The target was a cytidyltransferase-like domain-containing protein, or possibly one domain of it. Its site combined hydrophobic side chains on β-strands with neighbouring helices and loops that carried several charged residues.

Target sequence: MKLVYSYYVLDIVHKGHLLMMKNAKAIAGDDGKLIVGILTDEAVMEKKEKPILSFEERIELASAIKYVDVAVAQETYSPLPNVKRIKPDILMESTSHDEEAIEKAREYMDSINGKVVVLPYFPSQSSKEIKNSIKERS

Starting minibinder, 63 residues: SPTFAEVLEQLLELVVPKLYLKTFRVFAKLAREAGDREDLRQAKEVFAKHVRAKGKGHLVRYI

Predicted complex (target, then binder):
């Protein structure tokens, strides 16, 4: 069974999230599974402001997306604790993520004969841009 | 590399309780489609052990 892991805050769902998940599920293939990690509030707040939606809302939304086979909690900003537990065949990364963090993940994934797949950042709209637009309207 | 049942066990440690059954059903469907009775038996065993340890033993009725 081919396992693909990708991870998100998923505060305001937008097309960029769906495109990344669609590509990740396509990489898993028909017999593979996409596991999606949803960052807890504490995990997000290592680096960013608290999400607008609760963790429980965000993970429920993730589990409802047709590309997502299993939605799990990610309790740290880094995917590595979950990756070390799950040992996926593929870790999905984004060009929007910190390059040093991606290289650390690549080192671990190489050690277990897995791969890191880095996809370009694709937002016509991002959660930050949406939140800023809402703030400007109020 | 982890077995089918070991993967399910690790994922159950990471999912929220309201997703326990949905997660099990993903694995049960895979085992049934492959005709793998041993994977299905082990998946049920791992699920039952996990949900009982979490005070959710009533969920075993639905597998």
């Amino acid at each position: 069974m081919k396992l693909v892991y990708s991870y998100y805050v998923l505060d305001i769902v937008h097309k960029g999230h769906l495109l990344m998940m669609k590509n990740a599920k396509a990489i898993a293939g028909d017999d593979g599974k996409l596991i999606v990690g949803i960052l807890t509030d504490e995990a997000v707040m290592e680096k960013k402001e608290k999400p607008i939606l609760s963790f429980e809302e965000r993970i429920e939304l993730a589990s409802a997306i047709k590309y997502v086979d299993v939605a799990v909690a990610q309790e740290t900003y880094s995917p590595l604790p979950n990756v070390k537990r799950i040992k996926p065949d593929i870790l999905m990364e984004s060009t929007s993520h910190d390059e040093e963090a991606i290289e650390k993940a690549r080192e671990y994934m190489d050690s277990i004969n897995g791969k890191v797949v880095v996809l370009p950042y694709f937002p016509s709209q991002s959660s930050k841009e949406i939140k800023n637009s809402i703030k400007e309207r109020s | 590399s982890p077995t089918f049942a070991e993967v399910l066990e690790q994922l159950l440690e990471l999912v929220v309780p309201k997703l326990y059954l949905k997660t099990f059903r993903v694995f049960a469907k895979l085992a049934r489609e492959a005709g793998d009775r041993e994977d299905l038996r082990q998946a049920k065993e791992v699920f039952a052990k996990h949900v009982r340890a979490k005070g959710k033993g009533h969920l075993v009725r639905y597998i």

All structures and binding effects here were computed rather than measured, and may be mistaken. Each step mutated the reference, meaning the best design up to that point, and was compared with it.

Step 1, T to F at position 23, appeared to compromise predicted binding severely. T23, in the binder's second helix, had rested against target V70, and with phenylalanine the binder could not be placed reliably. The ring was probably too large for the space.

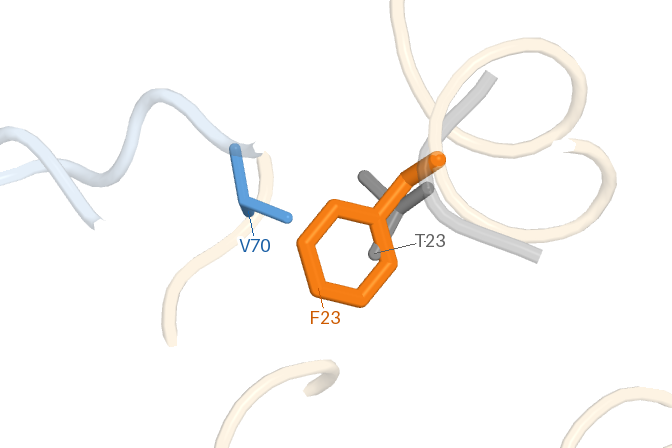
T to F at position 23 on the reference pose beside target V70, with the old side chain gray, the new one orange and target residues blue. Throughout, dashed lines are the polar contacts of just the one model drawn; the text follows the consensus of the predictions, so the two can differ.

In step 2, the variant with L to N at position 14 was expected to lose much of its affinity. L14, at the end of the first helix, had touched target V72, N82, R85 and I86 and formed a backbone hydrogen bond with target A73. No dependable complex emerged with asparagine, suggesting that this design relied on leucine's hydrophobic bulk.

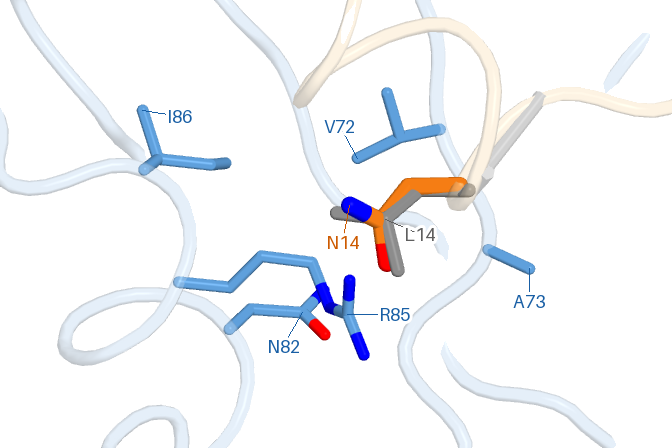
L to N at position 14 on the reference pose, with target V72, A73, N82, R85 and I86.

Step 3, L to E at position 30, was a large predicted gain for binding. The second-helix leucine had lain against target M1 and K33. Glutamate gave up M1 but stayed against K33 and added a salt bridge to it, a charge pairing that probably explained the gain. Elsewhere, binder F4 reached target M1 and binder F27 reached target V70, while binder Q10 and V15 left target R85 and V72, respectively. This variant became the reference.

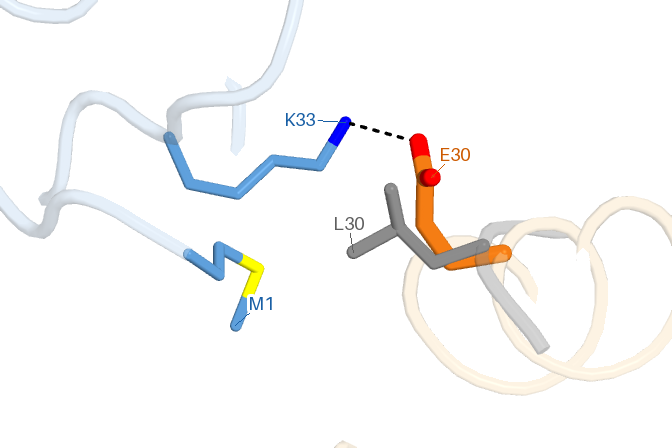
L to E at position 30, with target M1 and K33.

In step 4, the variant with L to F at position 11 showed greatly reduced binding in the model. L11, in the first helix, had sat among target I35, V70 and I86. Phenylalanine kept these and added target L3, but binder V7, L14 and T23 lost target L3, N82 and V70, respectively. The larger ring may have made room for itself at its neighbours' expense.

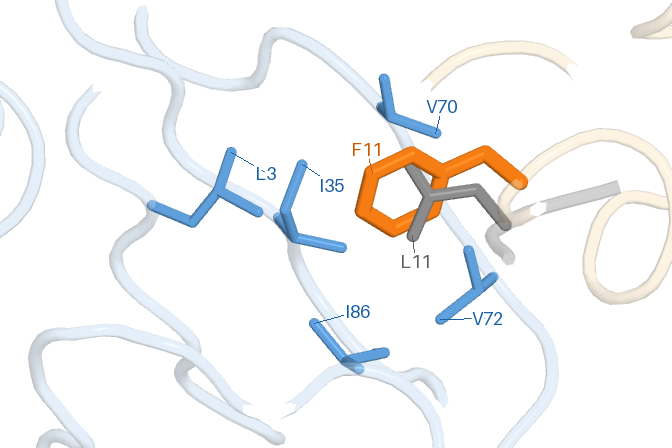
L to F at position 11, with target L3, I35, V70, V72 and I86.

Following F to Q at position 27 in step 5, predicted binding was sharply reduced. The second-helix ring had covered target M1 and V70, and the variant's placement was uncertain. A polar amide was presumably a poor partner for those nonpolar side chains.

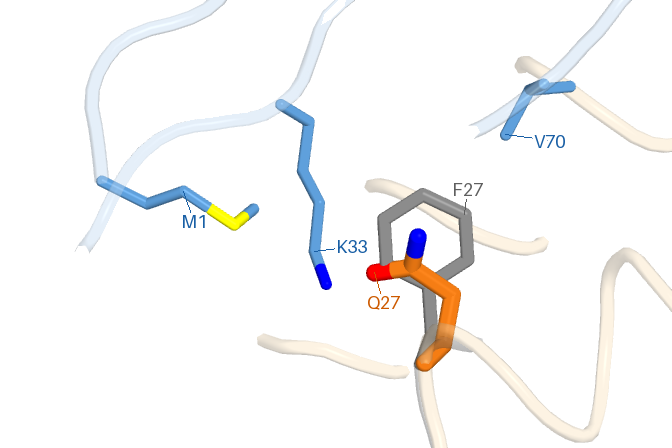
F to Q at position 27, with target M1, K33 and V70.

Step 6, L to P at position 11, appeared to weaken modelled binding greatly. No convincing arrangement replaced leucine's fit against target I35, V70 and I86. Proline offers less hydrophobic reach and lacks a backbone NH, so it may have disturbed both the packing and the helix.

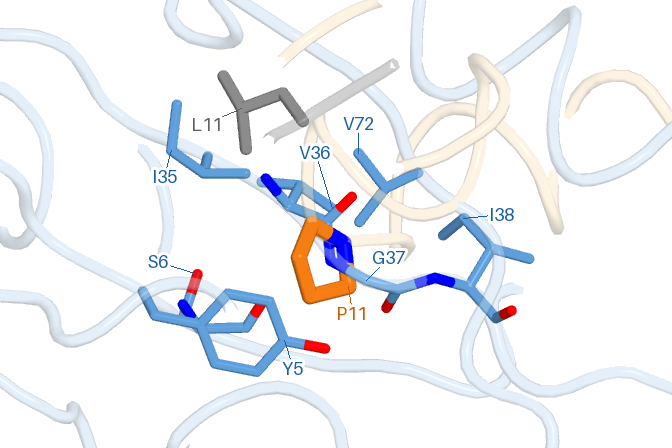
L to P at position 11 on the reference pose, with target residues including I35 and V72.

Step 7 combined F to L at position 4 with F to W at position 27, and was predicted to cost a great deal of affinity. Both phenylalanines had touched target M1, F4 from the first helix, and F27 had also met target V70. Neither replacement held a steady contact, and the binder shifted, losing the packing of its V26 and E30 against target K33. The effects of the two mutations could not be separated.

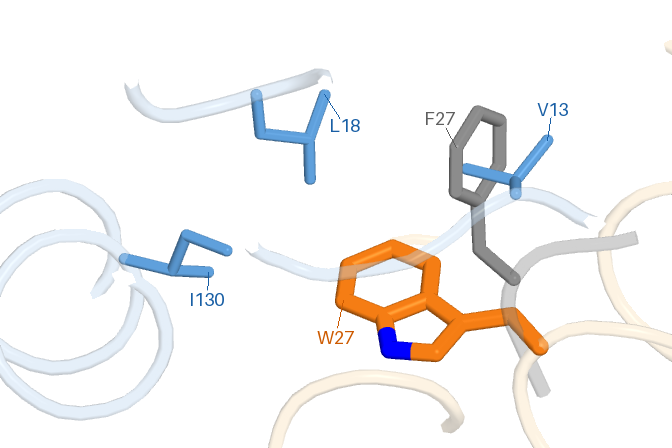
F to W at position 27, with the reference laid onto the variant's pose beside target V13, L18 and I130.

Step 8, K to L at position 22, was a large loss for computed binding. The second-helix lysine had hydrogen-bonded to the backbone of target S63, which leucine only grazed. A leucine side chain cannot donate a hydrogen bond, which likely accounted for the loss.

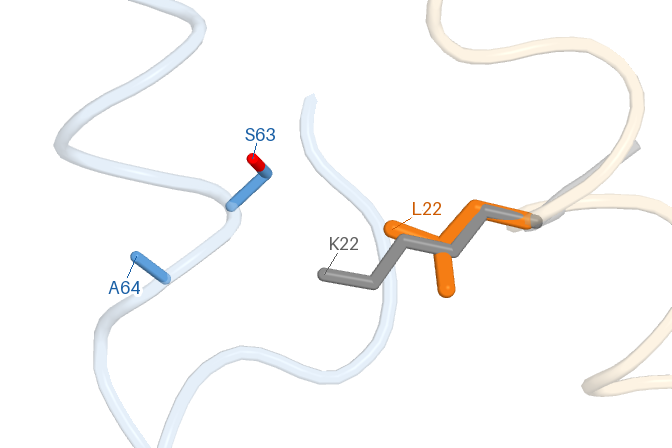
K to L at position 22, with target S63 and A64.

In step 9, the variant with F to S at position 4 and L to R at position 19 showed much weaker predicted binding. F4 had contacted target M1, and L19, in the second helix, target S63. With both nonpolar side chains gone, the binder had no trustworthy placement, and either mutation could have been responsible.

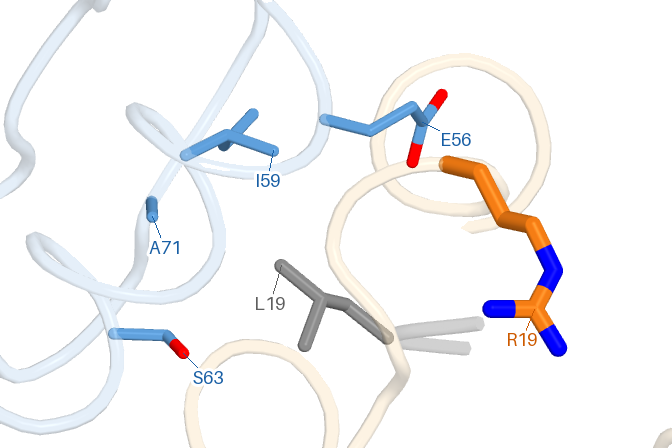
L to R at position 19 on the reference pose, with target E56, I59, S63 and A71.

Following L to Q at position 14 and T to W at position 23 in step 10, modelled binding fell steeply. Leucine had lain between target V72 and the helix bearing R85, and threonine against target V70. The variant gave no reliable complex. Added polarity at 14 and bulk at 23 echoed steps 1 and 2, although neither was isolated here.

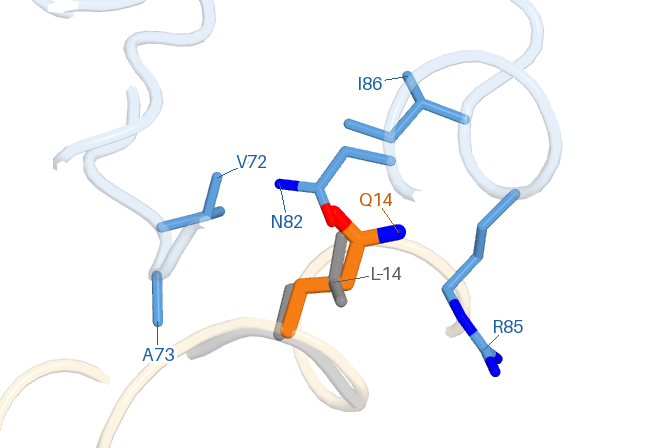
L to Q at position 14 on the reference pose, with target V72, A73, N82, R85 and I86.

Step 11, T to Y at position 23, appeared to compromise predicted binding badly. Tyrosine kept threonine's contact with target V70, touched target A71 and hydrogen-bonded to its backbone, while binder V26 parted from target K33. Despite the added contacts, the ring may have kept the helix from seating closely.

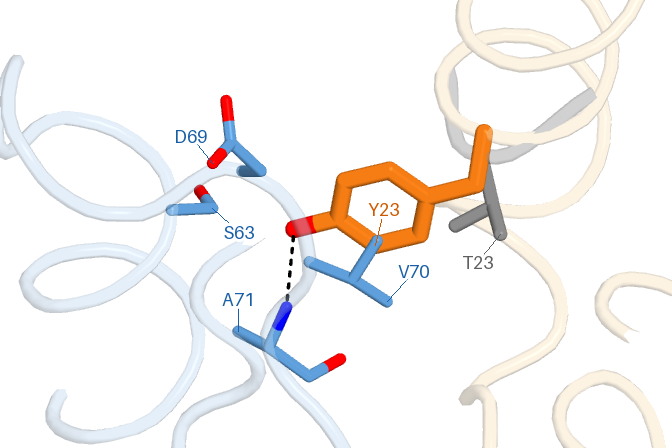
T to Y at position 23, with target S63, D69, V70 and A71.

In step 12, the variant with K to H at position 18 was expected to keep roughly the affinity of the reference. Early in the second helix, lysine's salt bridge to target E60 gave way to hydrogen bonds with target E56 and E60, and binder Q10 regained target R85. These polar exchanges seemed to balance, and the mutation was not carried forward.

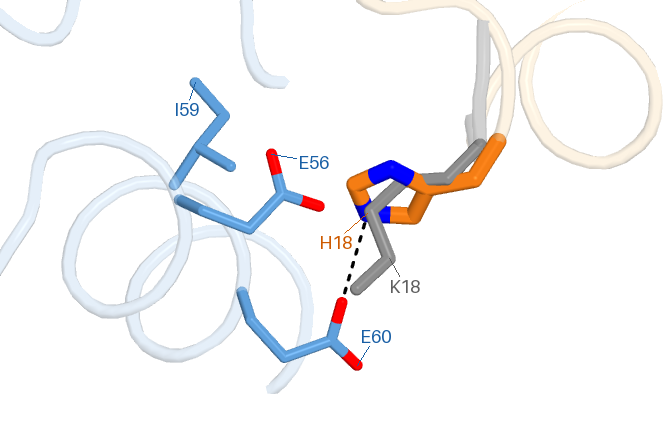
K to H at position 18, with target E56, I59 and E60.

Step 13, T to M at position 23, was a heavy predicted loss for binding. Where threonine had fitted against target V70, methionine left the binding geometry unresolved. Even a flexible side chain seemed too big here.

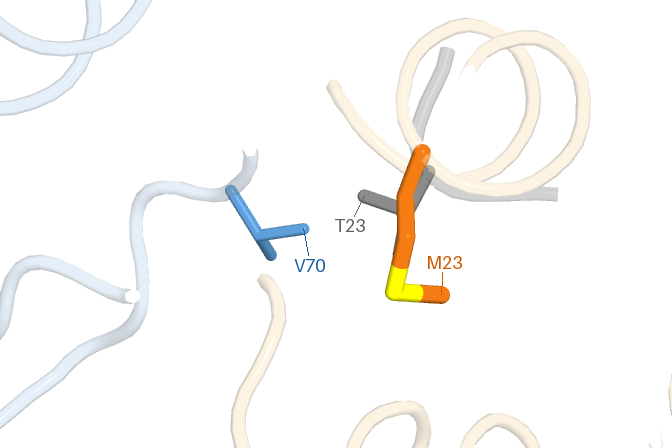
T to M at position 23, with target V70.

In step 14, the variant with L to E at position 11 and L to I at position 14 showed far poorer computed binding. The leucines had together covered target I35, V70, V72 and I86, and the variant could not be positioned with confidence. Burying a charge there was a plausible cause, though isoleucine's different branching may also have mattered.

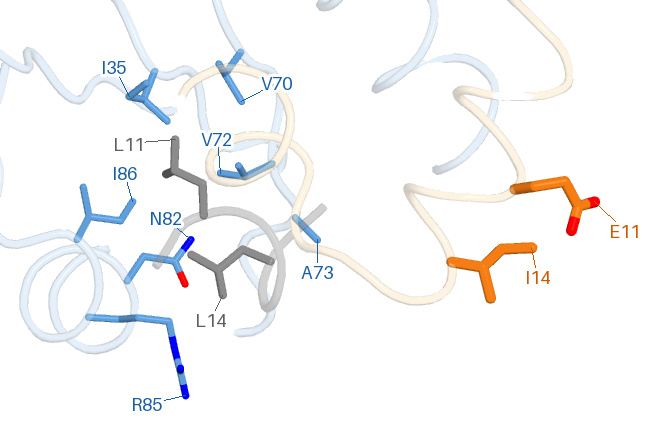
L to E at position 11 and L to I at position 14 on the reference pose, with target residues including I35, V70, V72 and I86.

Following E to P at position 13 in step 15, predicted binding was enhanced. Both residues leaned on target R85, so the contacts did not explain the gain. Proline may have stiffened the backbone near the end of the first helix. This variant, which retained E30, became the reference.

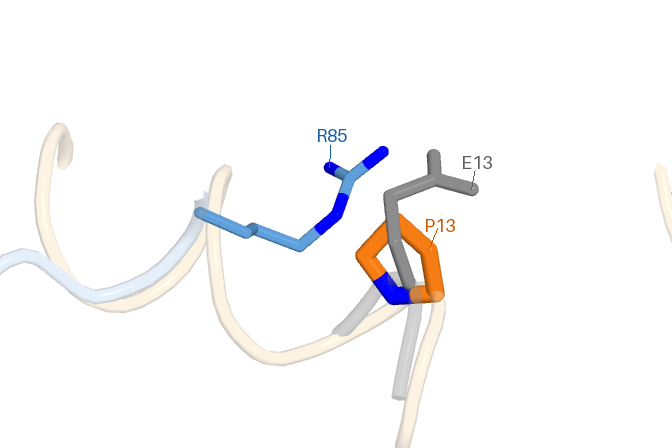
E to P at position 13, with target R85.

Step 16, Q to R at position 10 with L to N at position 14, appeared to boost modelled binding. In the first helix, glutamine had touched target R85, whereas arginine lay against target I86 and K87 and hydrogen-bonded to the I86 backbone. Asparagine dropped leucine's packing against target N82, R85 and I86, kept the V72 contact and A73 backbone pairing, and added hydrogen bonds to R85 and the A73 backbone. Both mutations were kept. The same asparagine had fared very poorly in step 2, so its effect seemed to depend on binder R10, P13 or E30, but no variant showed which.

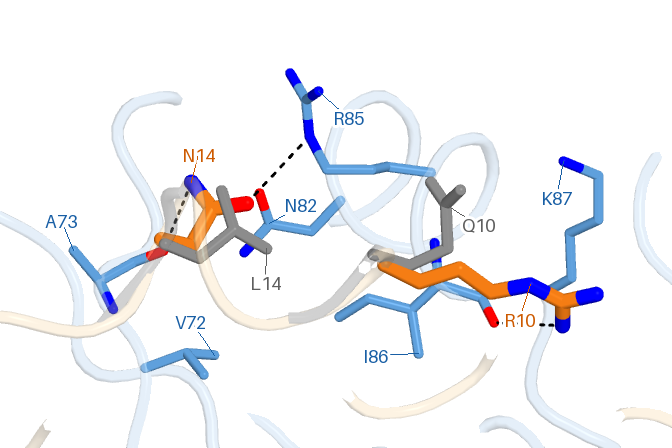
Q to R at position 10 and L to N at position 14, with target V72, A73, N82, R85, I86 and K87.

The best design overall came from step 16 and differed from the start by R10, P13, N14 and E30. It had a confidently modelled interface and was predicted to bind far better than the starting design.

Final sequence: SPTFAEVLERLLPNVVPKLYLKTFRVFAKEAREAGDREDLRQAKEVFAKHVRAKGKGHLVRYI

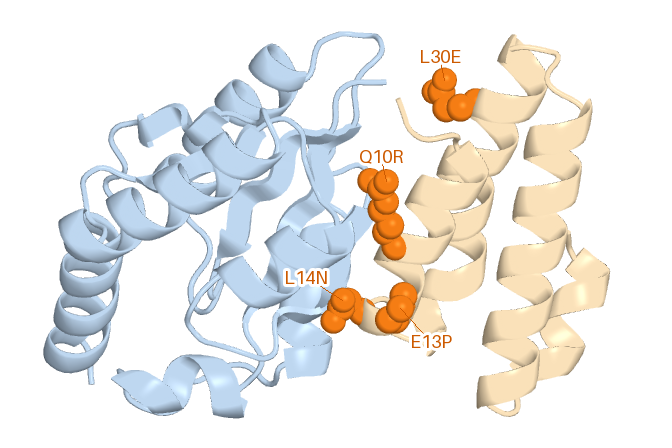
The final complex, with the target pale blue, the binder pale orange and side chains that differ from the start as orange spheres.

For this target, the predictions favored a closely fitted hydrophobic centre: leucine at binder position 11 against target I35, V70 and I86, phenylalanine at 27 over target M1 and V70, and a small threonine at 23 beside target V70. Binder F4 and L19 added nonpolar contacts, though neither was mutated alone. Around that centre, the predictions favored glutamate at 30 for target K33, lysine at 22 for the backbone of target S63, and lysine or histidine at 18 for target E60. At the end of the first helix they preferred proline at 13, with arginine at 10 and asparagine at 14 taken together. They argued against larger side chains at 23, an aromatic ring or proline at 11 (and probably a charge), glutamine at 27, leucine at 22, and asparagine at 14 without the accompanying mutations.